# Designing a minibinder for a bacterial effector binding domain

How does a small helical protein grip a surface that is both greasy and acidic? The effector binding domain of this Microbacteriaceae transcription activator mixes aromatic rings, prolines and aliphatic side chains with glutamates and aspartates. A binder has to cover the nonpolar parts without leaving nearby charges stranded.

The target sequence: MRQISYRRVEPVTVYAARIDAPGPGPDNVGPAIATVMPAFNEALIDAGRPLLEPGIFWYEPHDDSPELTVHVSFRAEDPPVPGDGYEVVTLPAVDTMAVLVHAGDMTGIGDSWGRLMEGVAADGYRIVGPCREVYLEAGDPEPGPDWVTELQAPVERG

The starting 70-residue minibinder: MSILEELREIFRELFRIIREEIEKDKDSAERYLNTVLKRLKEELGEDMSEEARRLFKNSAFSLRMMFLNR

The predicted pose of the binder on its target:
């Protein structure tokens, strides 16, 4: 069942790391995440930072290139503590965020993104900023039926 | 050493092992991860502090993201 909602999203400060991928899609983004995640997690653990929910990944396309920057993150403490091996980033408020909930494990998340993109366009919106994946529920250490991921696309009419 | 510090050391070592093993045989590395996480959760049980539970959960999440096809 597809259900796209539109709402304001408030700013959030995260501890993050980034890596460039040669293009979109699982063959490019998957290896990029596998590359950046270990050093990012080691840096947070070595710095004594708690790993706070939610995990947030976001994707920045490049102008005139198939490349994109993949960001991985966890919510930061308040106030955030700077350290080596990670960045402190505040994700901006978004006036109109298109949101689709992907329930369950990560199987079919690409199809969920496709439904979001098609629905946004059908509703007369265009995407105007980096899309986000917000992992709201990942309580079981194995991905399973209780996982909940919000797919988010900042949009404007026209 | 506290349970929280022990978990930090376990996950530090696990990230190192998985990083190395993914390049050799991704399917084997994933099966190893599944086995280790299951056994670790069973050994720790319900007695973890909330802080330790959070560390376990979010470290496991990060390790899982190394395998998931997006």
């Amino acid at each position: 069942m597809r259900q796209i909602s539109y709402r304001r999203v408030e700013p959030v400060t995260v501890y993050a790391a980034r890596i460039d991928a040669p293009g979109p899609g699982p063959d490019n983004v998957g290896p990029a995440i596998a590359t950046v995640m270990p050093a990012f997690n080691e840096a947070l653990i070595d710095a004594g930072r708690p790993l706070l929910e939610p995990g947030i990944f976001w994707y920045e396309p490049h102008d005139d290139s198939p490349e994109l920057t993949v960001h991985v993150s966890f919510r930061a403490e308040d106030p955030p503590v700077p350290g080596d091996g990670y960045e402190v980033v505040t994700l901006p408020a978004v006036d109109t965020m298109a949101v689709l909930v992907h329930a369950g494990d990560m199987t079919g998340i690409g199809d969920s993104w496709g439904r979001l993109m098609e629905g946004v366009a059908a509703d007369g919106y265009r995407i105007v900023g980096p899309c986000r994946e917000v992992y709201l529920e990942a309580g079981d250490p194995e991905p399973g039926p209780d996982w909940v991921t919000e797919l988010q696309a900042p949009v404007e009419r026209g | 050493m506290s349970i929280l510090e022990e978990l930090r050391e376990i996950f530090r070592e696990l990230f190192r092992i998985i990083r190395e093993e993914i390049e050799k045989d991704k399917d084997s590395a994933e099966r190893y991860l599944n086995t280790v996480l299951k056994r670790l959760k069973e050994e720790l049980g319900e007695d973890m502090s909330e802080e330790a539970r959070r560390l376990f959960k979010n470290s496991a999440f990060s390790l899982r993201m190394m395998f998931l096809n997006r």

Every structure and binding outcome here is a computer prediction, not an assay measurement. Each design mutates the running best and is compared with it. Residues belong to the binder unless marked as the target's.

1. Does histidine in place of Arg12 gain or lose predicted affinity? It loses affinity. Arginine reaches from helix 1 to form a salt bridge with target Asp46. Histidine, shorter and mostly uncharged, hydrogen-bonds to target Glu42 instead, apparently a poor exchange.

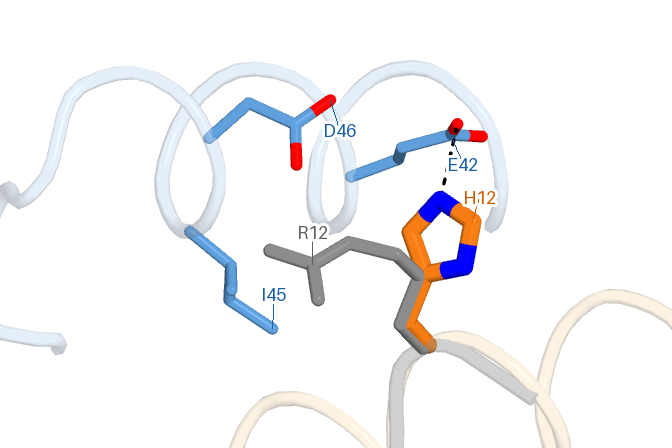
Histidine in place of Arg12 near target Glu42, Ile45 and Asp46, with the old side chain gray, the new one orange and target residues blue. These views use one predicted model apiece and draw its polar contacts as dashes; some don't hold up in repeat predictions, and the text doesn't count them.

2. Would lysine in place of Arg54 mature the modelled affinity? No, it erodes it sharply. On helix 3, arginine lies against target Leu51 and Leu52 and pairs with target Glu53. Lysine only grazes that Leu51, suggesting that arginine's reach and flat tip matter beyond its charge.

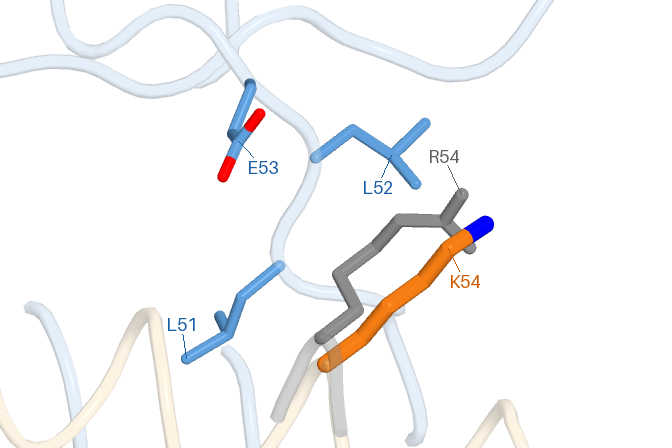
Lysine in place of Arg54, with target Leu51, Leu52 and Glu53.

3. Does tryptophan in place of Leu68 help or hurt predicted binding? Neither. Both side chains rest on target Met106 from the binder's tail, so the larger ring finds no new partner.

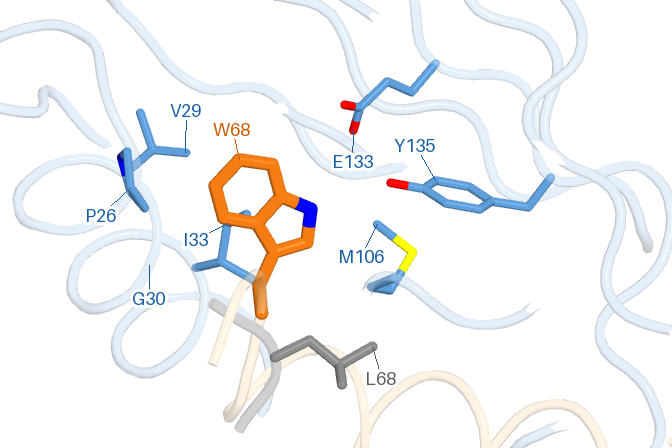
Tryptophan in place of Leu68, with target residues including Met106 and Tyr135.

4. Does modelled binding survive lysine in place of Arg12? Yes, and it improves greatly. Lysine keeps the salt bridge to target Asp46 and also lies along target Glu42 and Ile45. In the tail, Arg70 gains contacts with target Val29, Ile33 and Tyr135, so the benefit may not all be local. This becomes the running best.

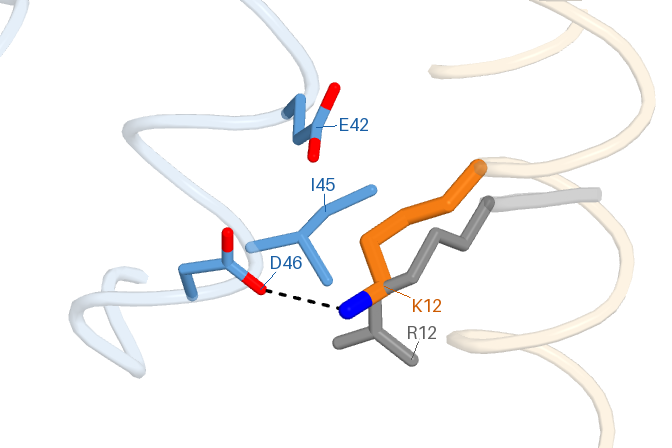
Lysine in place of Arg12, with target Glu42, Ile45 and Asp46.

5. With phenylalanine in place of Asn58, methionine in place of Ala60 and serine in place of Leu68, does predicted affinity rise or fall? It stays about level. Phe58 trades a hydrogen bond to the backbone of target Leu51 for broader nonpolar contact, and Met60 spreads along the target's Gly139–Pro141 loop. Meanwhile Ser68 leaves target Met106, and Lys12 loses its partners. Gains and losses may cancel, and the mutations are not kept.

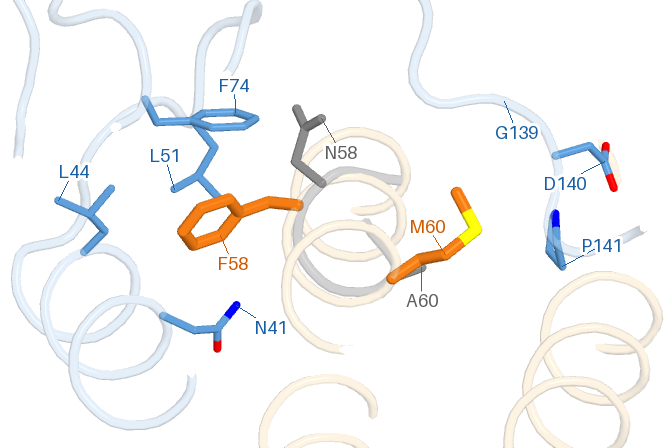
Phenylalanine in place of Asn58 and methionine in place of Ala60, with target residues including Leu51, Phe74 and Pro141.

6. Is glutamine in place of Arg8 an affinity-maturing mutation? No, predicted affinity stays flat. Either side chain leans on target Ile45 from helix 1, a contact that seems not to need a charge.

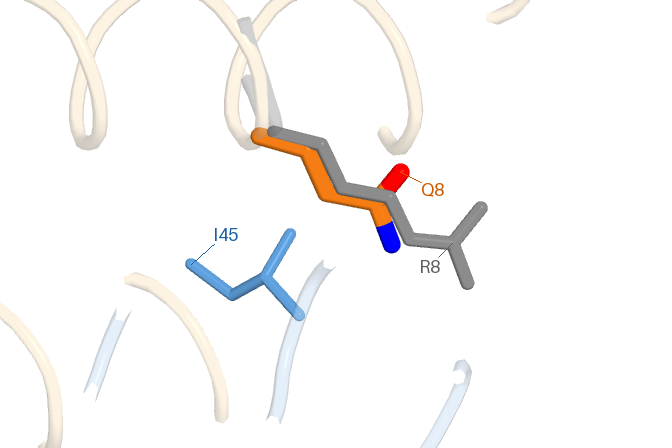
Glutamine in place of Arg8, with target Ile45.

7. Do isoleucine in place of Leu55, arginine in place of Asn58 and asparagine in place of Ser59 help or hurt? They hurt badly, and the prediction cannot place the binder reliably. The original helix 3 residues cluster around target Leu51, with Asn58 bonding to its backbone. Arginine may fit poorly in this nonpolar patch, but no mutation can be singled out.

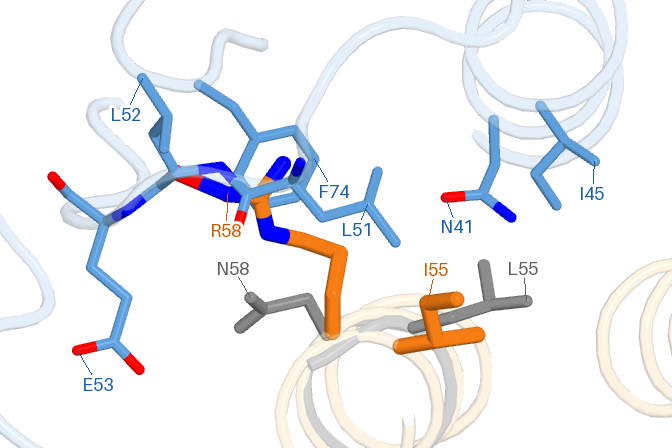
Arginine in place of Asn58 and isoleucine in place of Leu55, with target residues including Ile45, Leu51 and Phe74.

8. Does binding withstand tyrosine in place of Leu55, tyrosine in place of Phe61 and methionine in place of Arg64? No, it is predicted to weaken severely, with no trustworthy binding arrangement. Leu55 normally touches target Ile45 and Leu51, Phe61 sits among target Phe74, Tyr135 and Trp147, and Arg64 bonds to the backbone of target Pro141. Crowding, a buried hydroxyl or the loss of that bond could each contribute.

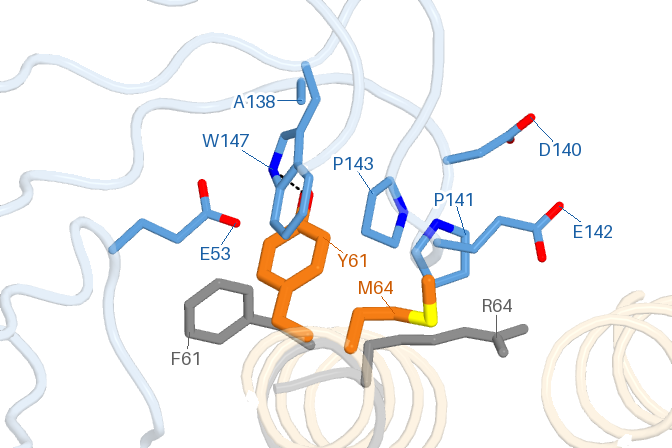
Tyrosine in place of Phe61 and methionine in place of Arg64, with target residues including Ala138, Pro141 and Trp147.

9. Is affinity gained or lost with leucine in place of Phe15, arginine in place of Leu68 and aspartate in place of Arg70? Predicted affinity drops steeply. On helix 1, Leu15 loses the ring's contacts with target Met37 and Asn41. Arg68 takes over Arg70's bonds to target Tyr59, Tyr135 and Glu133, while Asp70 moves toward target Ile109. The smaller residue at 15 or the charge reversal at 70 could be costly, but the effects cannot be separated.

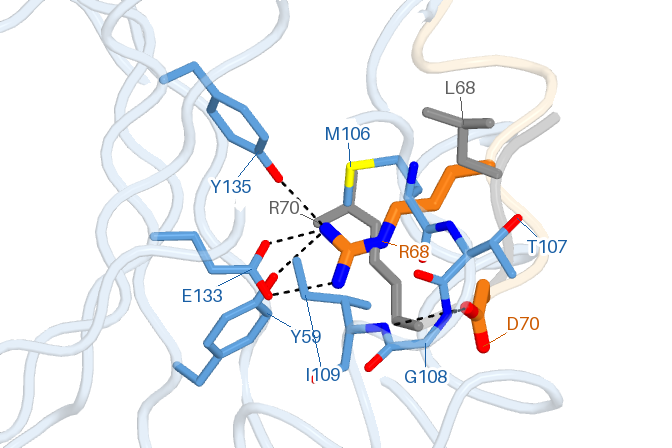
Aspartate in place of Arg70 and arginine in place of Leu68, with target residues including Tyr59, Ile109, Glu133 and Tyr135.

10. Would glutamate in place of Lys57 count as affinity maturation? No, predicted affinity falls a long way. The lysine on helix 3 forms a salt bridge with target Glu53. Glutamate loses it and touches target Gly139 instead, probably repelled by the former partner.

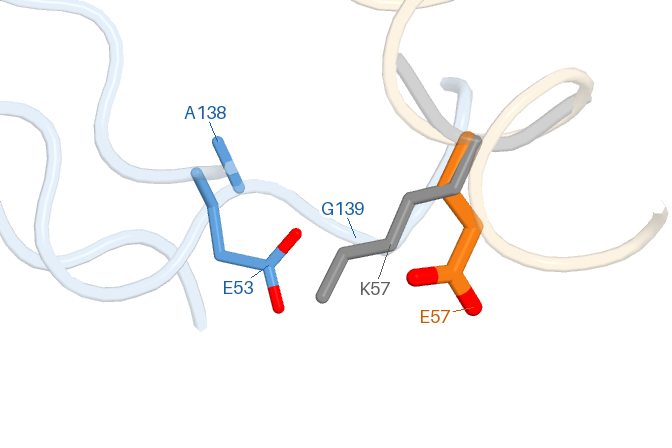
Glutamate in place of Lys57, with target Glu53, Ala138 and Gly139.

11. Do alanine in place of Lys41, tryptophan in place of Lys57 and leucine in place of Phe61 help or hurt modelled binding? They hurt considerably. Ala41, on helix 2, gives up a faint contact with target Pro141. Trp57 covers the target's Gly139–Pro141 loop but cannot pair with target Glu53, and Leu61 no longer reaches target Phe74 or Ala138. The new surface seemingly cannot repay these losses.

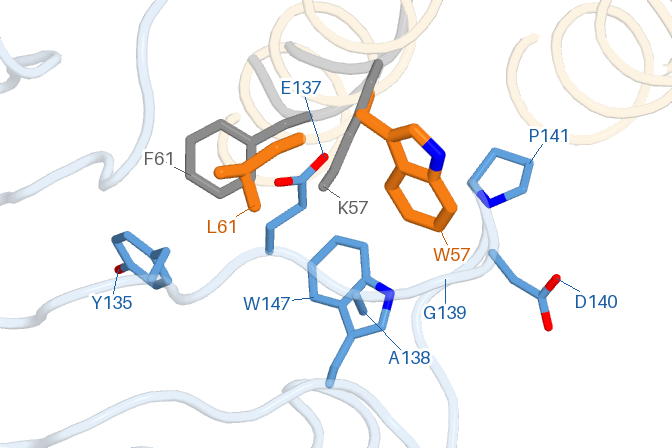
Leucine in place of Phe61 and tryptophan in place of Lys57, with target residues including Tyr135, Pro141 and Trp147.

12. Does predicted binding survive glutamate in place of Asn69? Yes, essentially intact. Both tail residues touch only target Pro26, and the added charge has no evident partner.

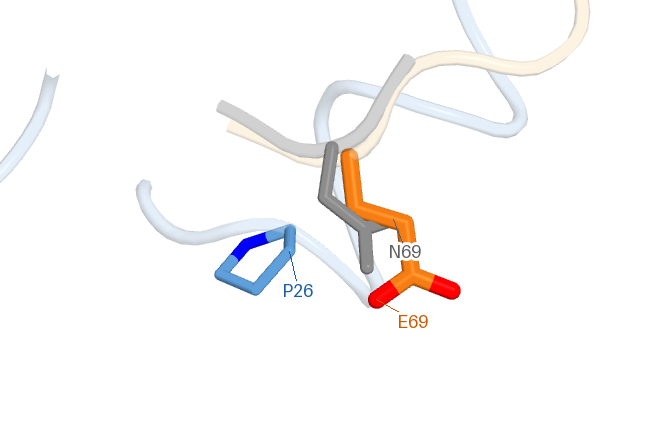
Glutamate in place of Asn69, with target Pro26.

13. Does glutamine in place of Arg19 raise or lower modelled affinity? Neither. Glutamine keeps this helix 1 position against target Pro38. Arginine's original salt bridge to target Glu42 is already absent in the running best, so the charge probably has little to do.

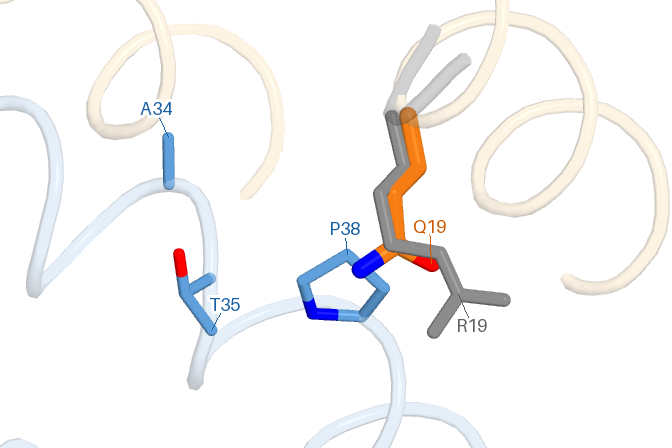
Glutamine in place of Arg19, with target Ala34, Thr35 and Pro38.

14. Would tyrosine in place of Phe15, serine in place of Leu37 and aspartate in place of Arg54 mature affinity? No, the design is predicted to be far worse, and where it sits becomes uncertain. Before mutation, Phe15 covers target Met37, Pro38 and Asn41, Leu37 touches target Pro141, and Arg54 lies on target Leu51 and Leu52. All become more polar or acidic at largely nonpolar contacts, so the blame may be shared.

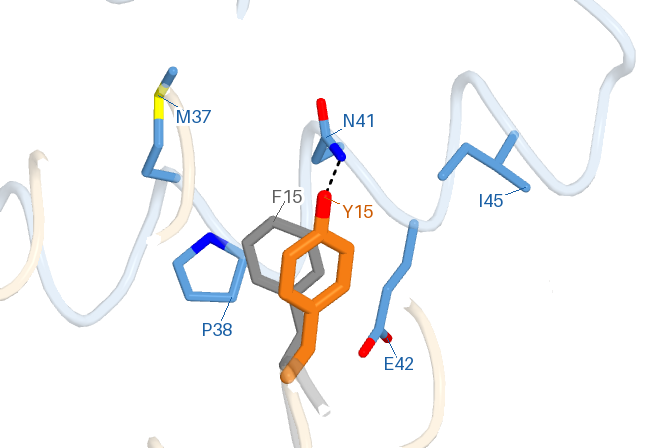
Tyrosine in place of Phe15, with target residues including Met37, Pro38 and Asn41.

15. Does threonine in place of Lys12 help or hurt? It hurts predicted binding a great deal. Threonine makes no lasting target contact, giving up target Glu42, Ile45 and Asp46. Together with histidine's result, this suggests that the position wants both length and positive charge.

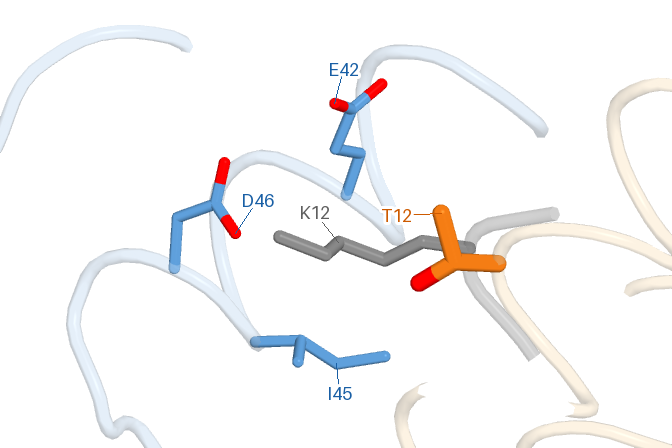
Threonine in place of Lys12, with target Glu42, Ile45 and Asp46.

16. Does binding come through valine in place of Ile22, tyrosine in place of Lys41 and tyrosine in place of Asn69 intact? No, it weakens in the prediction. Val22 loses a light touch on target Ala34, Tyr41 settles against target Pro141, and Tyr69 adds nonpolar contacts and a hydrogen bond to target Glu133. However, Ser62 and Met66 both leave target Met37, which may outweigh the additions.

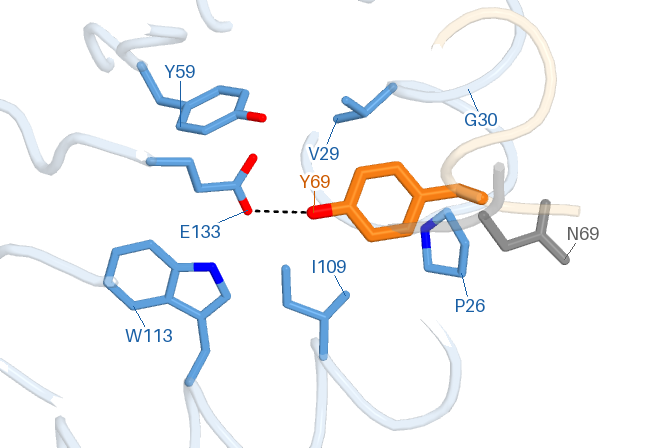
Tyrosine in place of Asn69, with target residues including Pro26, Val29, Ile109 and Glu133.

17. With lysine in place of Glu23, tyrosine in place of Phe56 and arginine in place of Leu68, is affinity gained or lost? It is gained, according to the prediction. Position 23 has no stable target contact either way, and position 56 shifts from target Pro141 to target Asp140. Arg68 stays on target Met106 while adding a salt bridge to target Glu133 and hydrogen bonds to target Tyr59 and Tyr135. That network is a plausible cause, though Arg68 is never tested alone and makes the same bonds in the much poorer design 9. All three mutations enter the running best.

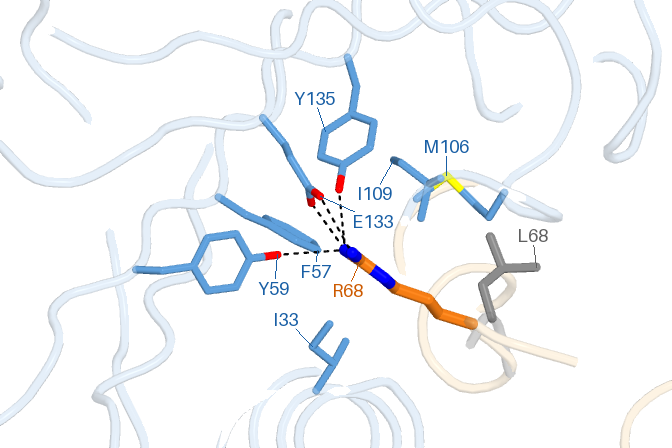
Arginine in place of Leu68, with target residues including Tyr59, Met106, Glu133 and Tyr135.

18. Is serine in place of Ala60 affinity-maturing? No, modelled affinity is about unchanged. Both small side chains merely brush target Gly139 from helix 3, and alanine stays.

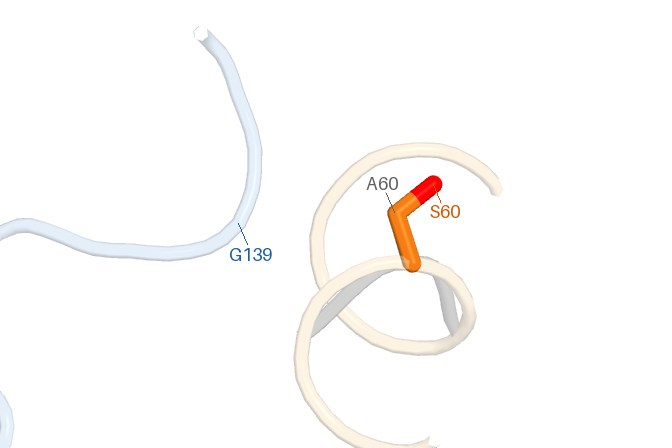
Serine in place of Ala60, with target Gly139.

The best design overall is design 17, carrying Lys12, Lys23, Tyr56 and Arg68. It is predicted to bind far better than the starting design, with a confidently modelled interface.

Its sequence: MSILEELREIFKELFRIIREEIKKDKDSAERYLNTVLKRLKEELGEDMSEEARRLYKNSAFSLRMMFRNR

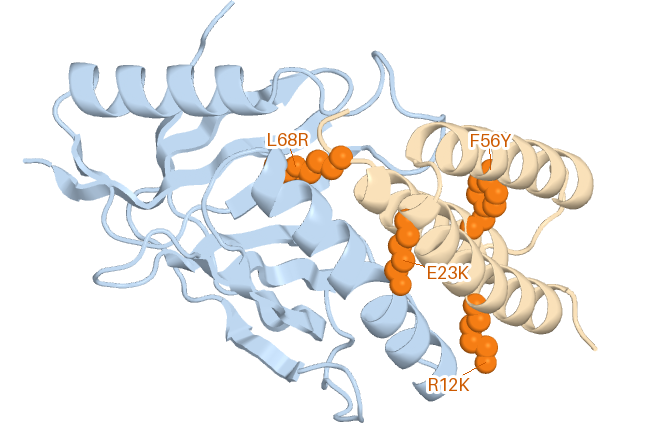
The final complex, with the target pale blue, the binder pale orange and side chains that differ from the start as orange spheres.

So what does this target want? The predictions favor a nonpolar center flanked by long, positively charged side chains. Phe61 sits in the target's aromatic cluster with Met65 alongside, Phe15 and Met66 cover the helix around target Pro38, and Leu55 and Asn58 meet target Leu51. Designs replacing Phe15, Leu55 or Phe61 all fare badly, though always with other mutations present.

Around that center, the clearest preferences are lysine at 12 for target Asp46, arginine at 54 against target Leu51 and Leu52, and lysine at 57 for target Glu53. Arginine at 68, facing target Glu133 and its neighboring tyrosines, is favored more tentatively. Positions 8, 19, 60 and 69 tolerate the single mutations tried. The predictions argue against short side chains at 12, an acid at 57, and assuming that lysine and arginine are interchangeable.